# Mutating a minibinder against a Pectinidae death domain-containing protein

The target was a death domain-containing protein from Pectinidae, possibly just one domain of it.

Target sequence: MAQTATSMTPEQVKKIEANYAEIVKNVQADDIMDYFVDQGYFSIEDVVEDIMRGKTPQDQIERLVMLLHQKRSKAGIFDFFLNQLAEHSNEDLAKKIRETEKRPIQVSENGAGDDRYPEIPEKLKIKSVTDKYAMFLSKTFPPQKLIAFGACLGFNDVEISQVQADNEKYGGSTVIHQLIVRWKNRTGRSATLGTLHNLFQEHSDDIDLNSEAYAKALDKIIKS

Starting binder sequence: KTREEARRVKAALRYFLQELIDRGASVEGAMAFYEVYLEARTQVPPEEAVRLMRRKFEEIARQ

In silico complex, binder last:
Amino acid sequence: MAQTATSMTPEQVKKIEANYAEIVKNVQADDIMDYFVDQGYFSIEDVVEDIMRGKTPQDQIERLVMLLHQKRSKAGIFDFFLNQLAEHSNEDLAKKIRETEKRPIQVSENGAGDDRYPEIPEKLKIKSVTDKYAMFLSKTFPPQKLIAFGACLGFNDVEISQVQADNEKYGGSTVIHQLIVRWKNRTGRSATLGTLHNLFQEHSDDIDLNSEAYAKALDKIIKS
Amino acid sequence: KTREEARRVKAALRYFLQELIDRGASVEGAMAFYEVYLEARTQVPPEEAVRLMRRKFEEIARQ
Repeated sequence: MAQTATSMTPEQVKKIEANYAEIVKNVQADDIMDYFVDQGYFSIEDVVEDIMRGKTPQDQIERLVMLLHQKRSKAGIFDFFLNQLAEHSNEDLAKKIRETEKRPIQVSENGAGDDRYPEIPEKLKIKSVTDKYAMFLSKTFPPQKLIAFGACLGFNDVEISQVQADNEKYGGSTVIHQLIVRWKNRTGRSATLGTLHNLFQEHSDDIDLNSEAYAKALDKIIKS
Repeated sequence: KTREEARRVKAALRYFLQELIDRGASVEGAMAFYEVYLEARTQVPPEEAVRLMRRKFEEIARQ
């Protein structure tokens, strides 16, 4: 039976994430990126404005993996990625990725007693914050801390009040969600879970983020 | 025609495109350069591909 090409499944996303360090170590983005353009998975702009803005081979392949996540709805992209690895001197890695069993990321299992928020895995730090991730995260904040939360993301009181006025009729989590989305749009390609996590840790006393709820939101992001 | 020559074209791509980006070339210029690479890598010998890429690089770099 011929395989039907599908979007990358959450399981396939996790297989790539589980092998992220080995991908970054062994894969050269410029060996494979032009074939992704040929197949319509990436645009020429994706290459010149994202991948090639990386200053090291490691930066470039990290950006390529981020593009894979962003383009995960494109049919066949997972199998195509593994085929490119196999054809460009990484056949053993391609096999390892395909055979990897996914594992949920365990939050703060090795944390010391003074960790207030879960440690975020290195591989998750590079994932762009999407509207869906913003939705999961928005439910972890107390609406009572809206001003502190908005300030954490770099908004002034006027900006926060306007977003609140526009969205409060849809609920407090919607206001939080919209602030994250606006931060994402303002921040651009640097709007990763790592950047957002660092902001939350830096302002942790101010925003009163529930660490258990945050850990569960991160787990939902990993599984999505 | 060989792996060494293919690596030379890739090395030229890396060098020229990275240099254009570092010098603040326009998005349109960087895209036009990459298109020259994409076309040349399948249609002409590697040495000619590199020459076409260098010529396009110099054209964009003067802008």

Nobody measured binding here; every structure and outcome below is a computed prediction.

## K1M and Q18R

So here's the deal with the K1M/Q18R mutant: it was predicted to bind better than the starting design. On the binder's first helix, Gln18 had only grazed the target around Met52 to Lys55 and Gln60, whereas the longer Arg18 hydrogen-bonded to the backbone of target Met52 and Gly54. Binder residue 1 made no lasting contact in either form, so Arg18 was the likelier contributor, though it wasn't tested alone. This mutant became the current lead.

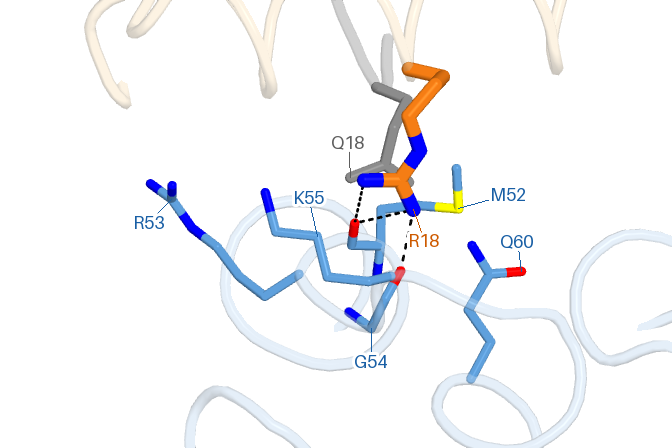
Q18R, with the old side chain in gray, the new one in orange, and target Met52, Arg53, Gly54, Lys55 and Gln60 in blue. Dashes in these pictures mark polar contacts in a single prediction; only those that persist from model to model count as bonds in the text.

## I21E and A30Y

The binder bearing I21E and A30Y was predicted to stick about as well as the current lead. Ile21 on helix 1 had rested against target Met52 and Arg53, but Glu21 found no stable partner. On helix 2, Tyr30 leaned on target Val48, as alanine had. Binder Arg18 lost its backbone hydrogen bonds, while binder Met31 picked up target Val48. Losses and gains may have cancelled out, and neither mutation was kept.

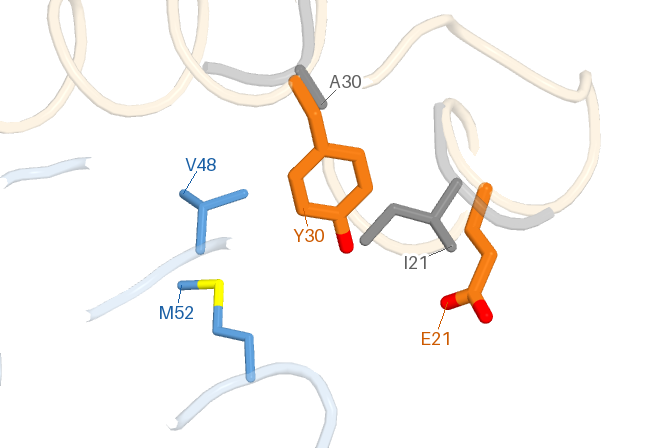
I21E and A30Y near target Val48 and Met52, with the old binder overlaid on the new pose.

## A30K

Once A30K was made, the modelled binder gripped the target more tightly than the current lead did. Lys30 kept alanine's contact with target Val48 and added a salt bridge to Glu49, despite the target's positive Arg53 nearby. Lysine probably suited the spot because its hydrocarbon stem could cover the valine while its charged tip reached the acid. Binder Arg18 also settled against target Lys55, and binder Tyr34 hydrogen-bonded to target Asp34. A30K was carried forward.

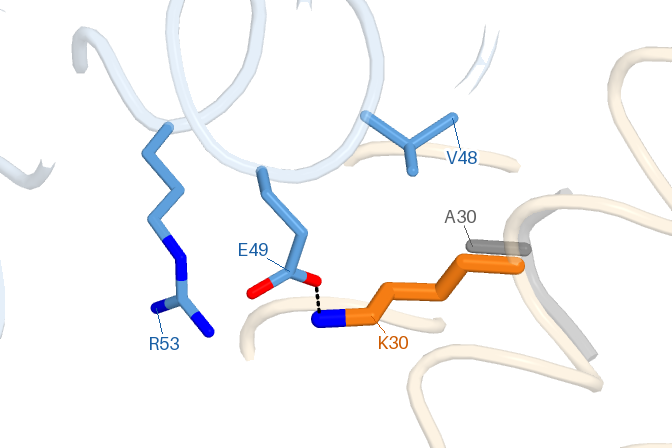
A30K with target Val48, Glu49 and Arg53.

## Y37N and R41H

Relative to the current lead, Y37N with R41H made for a poorer predicted binder. Both new helix 2 residues hydrogen-bonded to target Asp34. However, Asn37 lacked the ring that had lain against that aspartate, and His41, though touching it, lost arginine's salt bridges to target Asp34 and Asp38. A shorter, mostly neutral histidine was probably a poor match for this acidic patch, but either mutation could have hurt. Both were dropped.

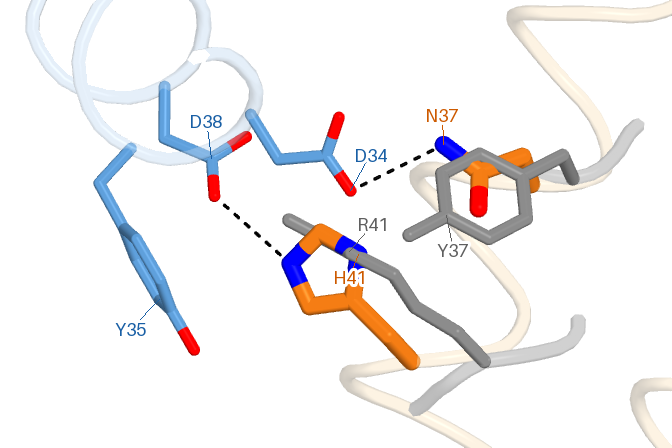
Y37N and R41H with target Asp34, Tyr35 and Asp38.

## L38N

The story with L38N was that predicted binding got far worse. Leu38 on helix 2 had nestled against target Asp34 and Ile44, while Asn38 only brushed target Asp38. Binder Arg18 also slipped off target Lys55. Asparagine is not much smaller than leucine, so the likely problem was putting a polar amide where the target's isoleucine needed a greasy neighbor. Leu38 stayed.

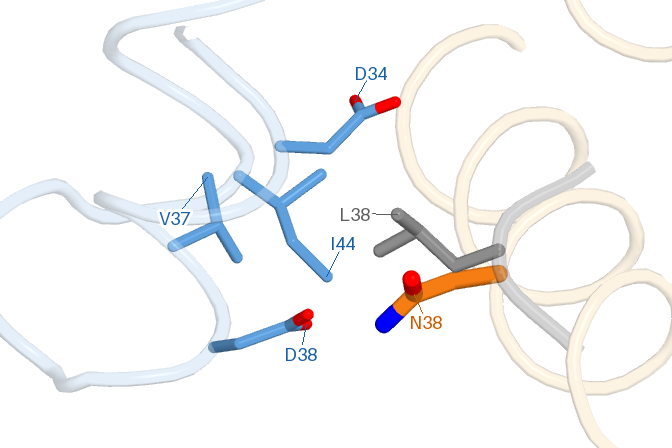
L38N with target Asp34, Val37, Asp38 and Ile44.

## A6L and L17M

The binder carrying A6L and L17M was expected to stick better than the current lead. Both sites lay on helix 1. Met17 covered target Val48 and Met52 as leucine had, and binder Leu13 now reached Met52 too. Leu6 skimmed target Tyr35, where alanine had made no lasting contact. Flexible methionine may have let the hydrophobic surfaces fit more snugly, but its effect wasn't separated from that of Leu6. Both mutations joined the lead.

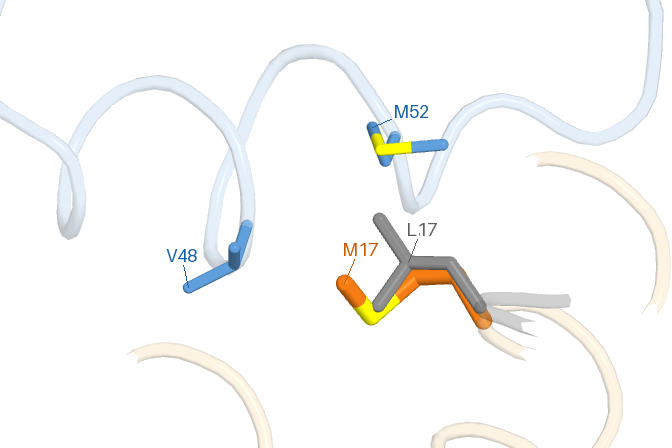
L17M with target Val48 and Met52.

## K10N and R18D

With K10N and R18D in place, the predicted grip was far looser than the current lead's. On helix 1, Lys10 had hydrogen-bonded to the backbone of target Asp30, and Arg18 to that of target Met52 and Gly54. The shorter replacements hardly reached the target, and binder Ile21 lost Met52 as well. Aspartate cannot donate hydrogen bonds as arginine does, which plausibly explained part of the damage. The pair was discarded.

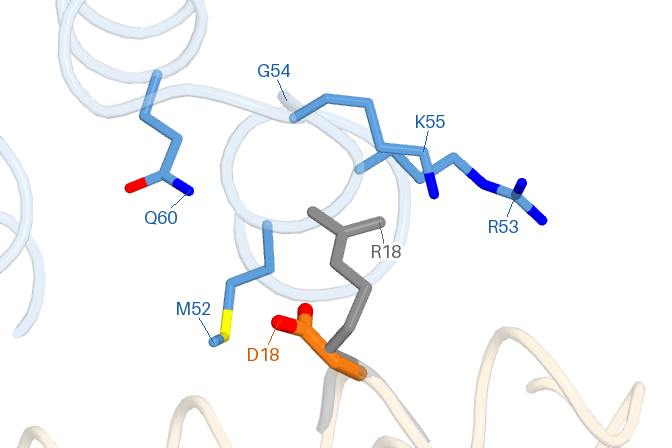
R18D with target Met52, Arg53, Gly54, Lys55 and Gln60.

## Y37F and A61K

Compared with the current lead, Y37F plus A61K gave a better binder in the prediction. Phe37 still lay against target Asp34 but had no hydroxyl to hydrogen-bond with it. Binder Tyr34 also lost its hydrogen bond to that aspartate, while binder Lys10 gained a salt bridge to it. Removing the hydroxyl may have freed the acid for a charged partner. Position 61 on helix 3 stayed out of steady contact, though a contribution from it couldn't be excluded. Both mutations were kept.

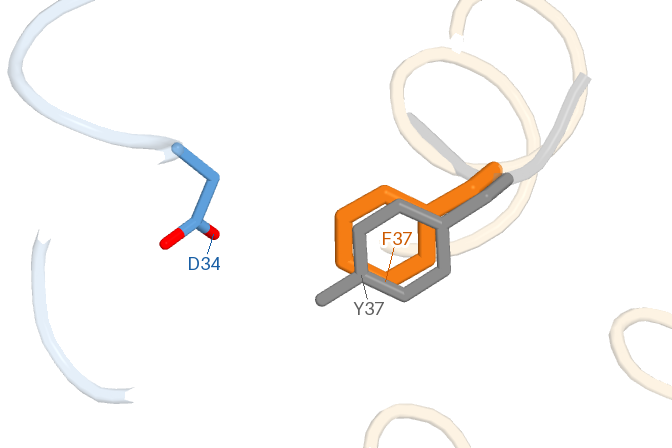
Y37F with target Asp34.

## K10R

Here's how the K10R mutant came out: predicted binding was about the same as the current lead's. Arg10 kept lysine's hydrogen bonds to the backbone of target Asp30 and Asp31, and its salt bridge to Asp34. It also pressed against Asp31 and hydrogen-bonded to target Tyr35. Those extras brought no clear gain, suggesting that lysine already supplied what mattered. The lead retained Lys10.

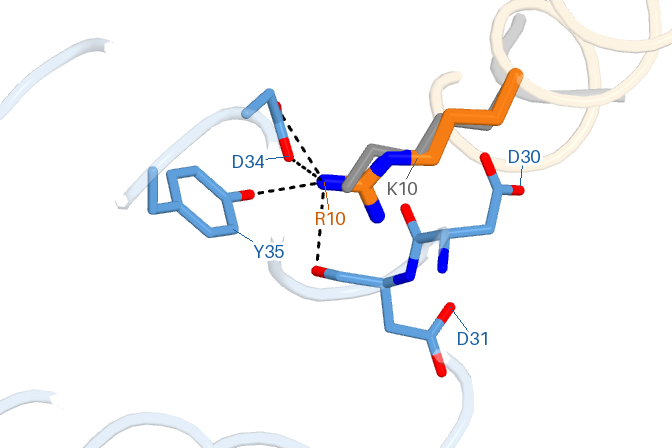
K10R with target Asp30, Asp31, Asp34 and Tyr35.

## M17E

The binder bearing M17E was predicted to stick far worse than the current lead. Met17 had sat on target Val48 and Met52, but the mutant couldn't be placed reliably on the target, so its contacts were unknown. Since both leucine and methionine had fitted here, the likely cause was the cost of burying a charge against a hydrophobic patch. M17E was rejected.

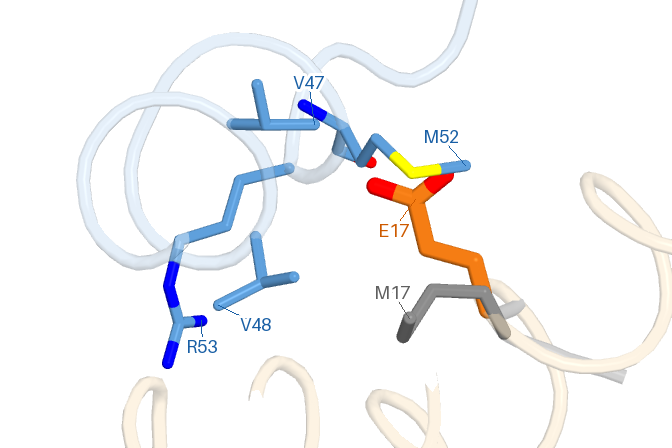
M17E overlaid on the earlier design's pose, with target Val47, Val48, Met52 and Arg53.

## M31L and Y34V

Once M31L and Y34V were made, the computed hold on the target was much weaker than the current lead's. On helix 2, binder Tyr34 had spanned target Ile44, Val47, Val48 and Met52, whereas valine reached only Ile44 and Val48. Leu31 kept methionine's contacts with target Ile44 and Glu45 and added Val48. That pointed toward the missing aromatic ring as the main cost, although neither mutation was isolated. The lead was unchanged.

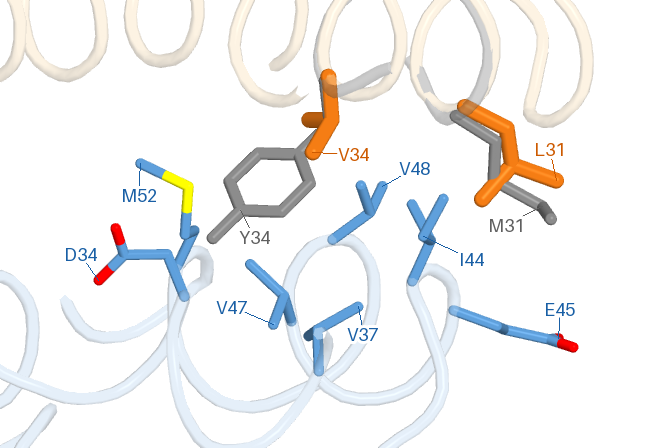
M31L and Y34V with target residues including Ile44, Glu45, Val47, Val48 and Met52.

## V27G

Relative to the current lead, V27G made a roughly equivalent predicted binder. Val27 on helix 2 had touched target Glu45 and Glu49, and glycine kept only a faint contact with Glu49. A small hydrophobic group against acidic side chains apparently contributed little. The mutation wasn't adopted.

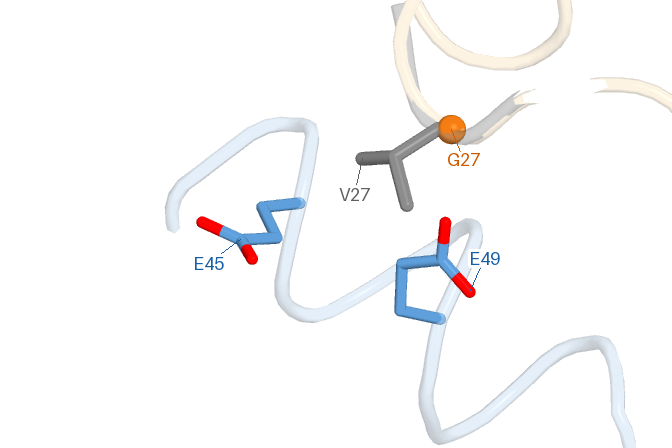
V27G with target Glu45 and Glu49.

## K10R and P46A

The deal with the K10R/P46A mutant was that modelled binding stayed level with the current lead. Arg10 again kept lysine's interactions while adding contact with target Asp31 and Tyr35. Binder position 46 on helix 3 had no persistent target partner as proline or alanine. Given the result for K10R alone, P46A looked neutral too. Neither was carried forward.

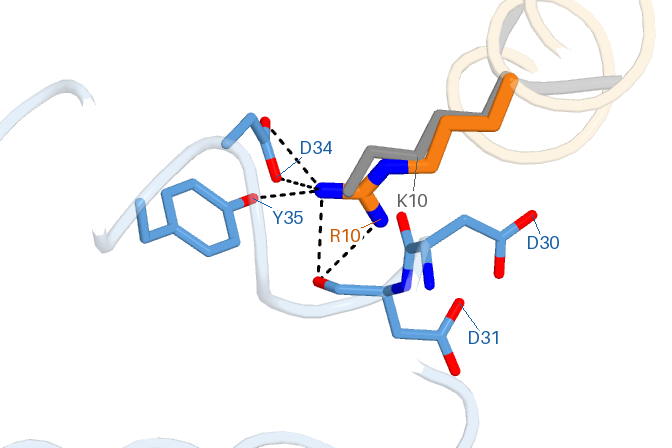
K10R with target Asp30, Asp31, Asp34 and Tyr35.

## R14Y and K30E

The binder with R14Y and K30E was expected to stick less well than the current lead. On helix 1, Tyr14 gave up arginine's salt bridge to target Asp30 and only grazed Met52, Lys55 and Gln60. Glu30 still touched target Val48 and paired with Arg53, but now faced a like charge in Glu49. Binder Leu13 and Arg18 also lost some contact. The target's acids seemed to favor positive partners, though the blame couldn't be divided. Both mutations were dropped.

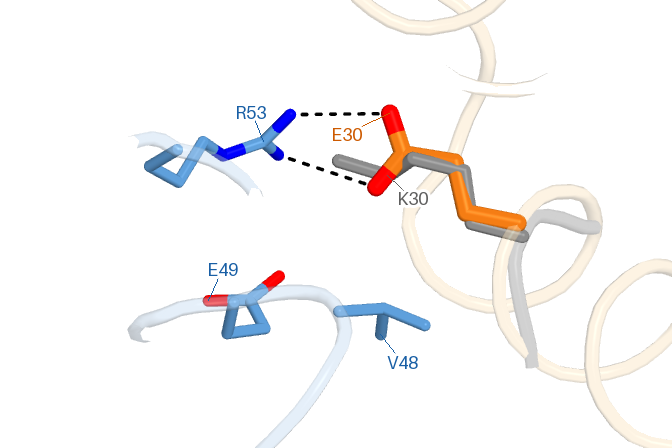
K30E with target Val48, Glu49 and Arg53.

## K10Y

After K10Y, the binder was predicted to grip more loosely than the current lead. Tyr10 lay against target Asp34 and hydrogen-bonded to it, but lysine's salt bridge and its bonds to the backbone of target Asp30 and Asp31 were gone. A new salt bridge from binder Arg3 to target Asp31 evidently didn't compensate. With arginine tolerated, the site appeared to prefer a long, positive side chain. Lys10 stayed.

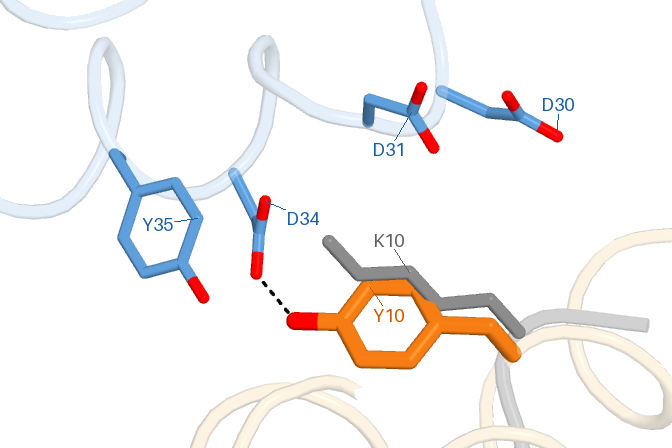
K10Y with target Asp30, Asp31, Asp34 and Tyr35.

## V27S

Set against the current lead, V27S gave a binder of about equal predicted strength. Ser27 traded valine's contacts with target Glu45 and Glu49 for a hydrogen bond to Glu49. Together with the glycine result, this suggested a permissive position, at least for small residues. The lead kept Val27.

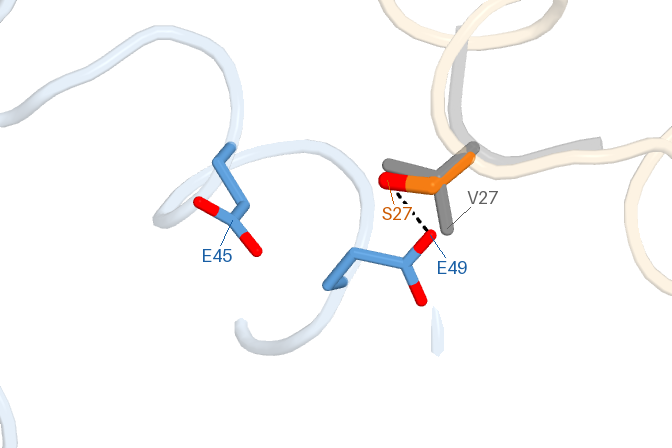
V27S with target Glu45 and Glu49.

## F37K and R41N

As for the F37K/R41N mutant, it was predicted to bind far worse than the current lead. Lys37 replaced the ring's contact with a salt bridge to target Asp34. Asn41 hydrogen-bonded there but lost arginine's salt bridges to target Asp34 and Asp38. Binder Lys10 meanwhile left Asp34 and its backbone partners to pair with target Asp31. Lys37 may have displaced it, compounding the loss of Arg41, though the mutations weren't tested separately. Neither was kept.

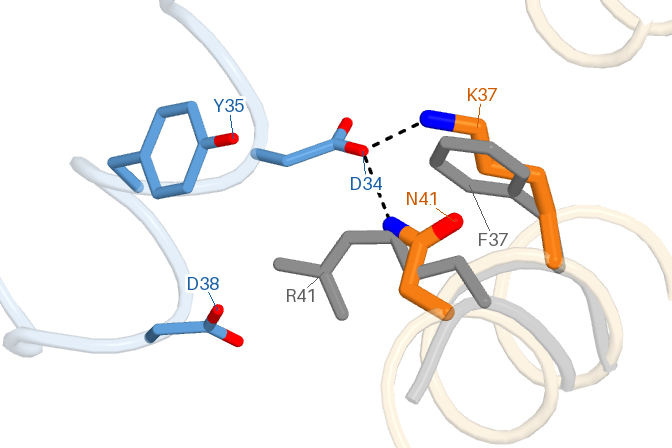
F37K and R41N with target Asp34, Tyr35 and Asp38.

## What this target wants from a binder

The best design overall was the lead that emerged from Y37F/A61K, which also carried K1M, A6L, L17M, Q18R and A30K. It was predicted to bind far better than the start, with a confidently modelled interface.

Final sequence: MTREELRRVKAALRYFMRELIDRGASVEGKMAFYEVFLEARTQVPPEEAVRLMRRKFEEIKRQ

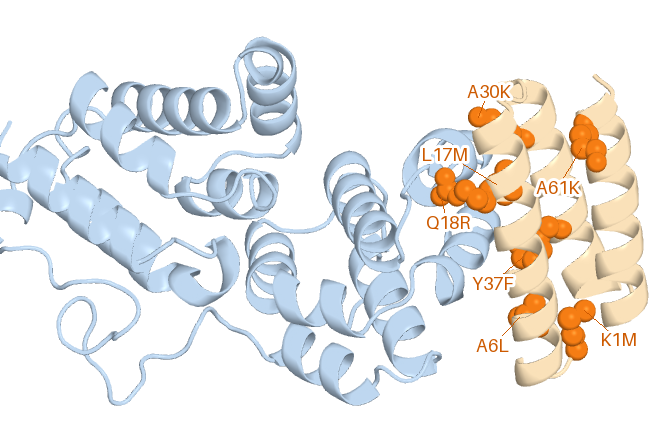
The whole final complex, with the target in pale blue, the binder in pale orange, and side chains that differ from the start as orange spheres.

The predictions favored hydrophobic cover for target Ile44, Val47, Val48 and Met52. On the binder, that meant methionine or leucine at 17, a large aromatic at 34 and leucine at 38, supported by Leu13, Ile21 and Met31.

Around that core, they favored long, positive binder side chains: lysine or arginine at 10, Arg14 and Arg41 for the target's acidic stretch from Asp30 to Asp38, Lys30 for target Glu49, and Arg18 for the target backbone at Met52 and Gly54. Phenylalanine at binder position 37 fitted beside target Asp34, while position 27 accepted valine, glycine or serine.

The clearest things to avoid were an acid at binder position 17, a polar amide at 38 and tyrosine at 10, each of which weakened predicted binding by itself. Paired mutations argued more tentatively against shrinking binder Tyr34, removing the ring at 37, reversing the charge at 30, or giving up the arginines at 14, 18 and 41.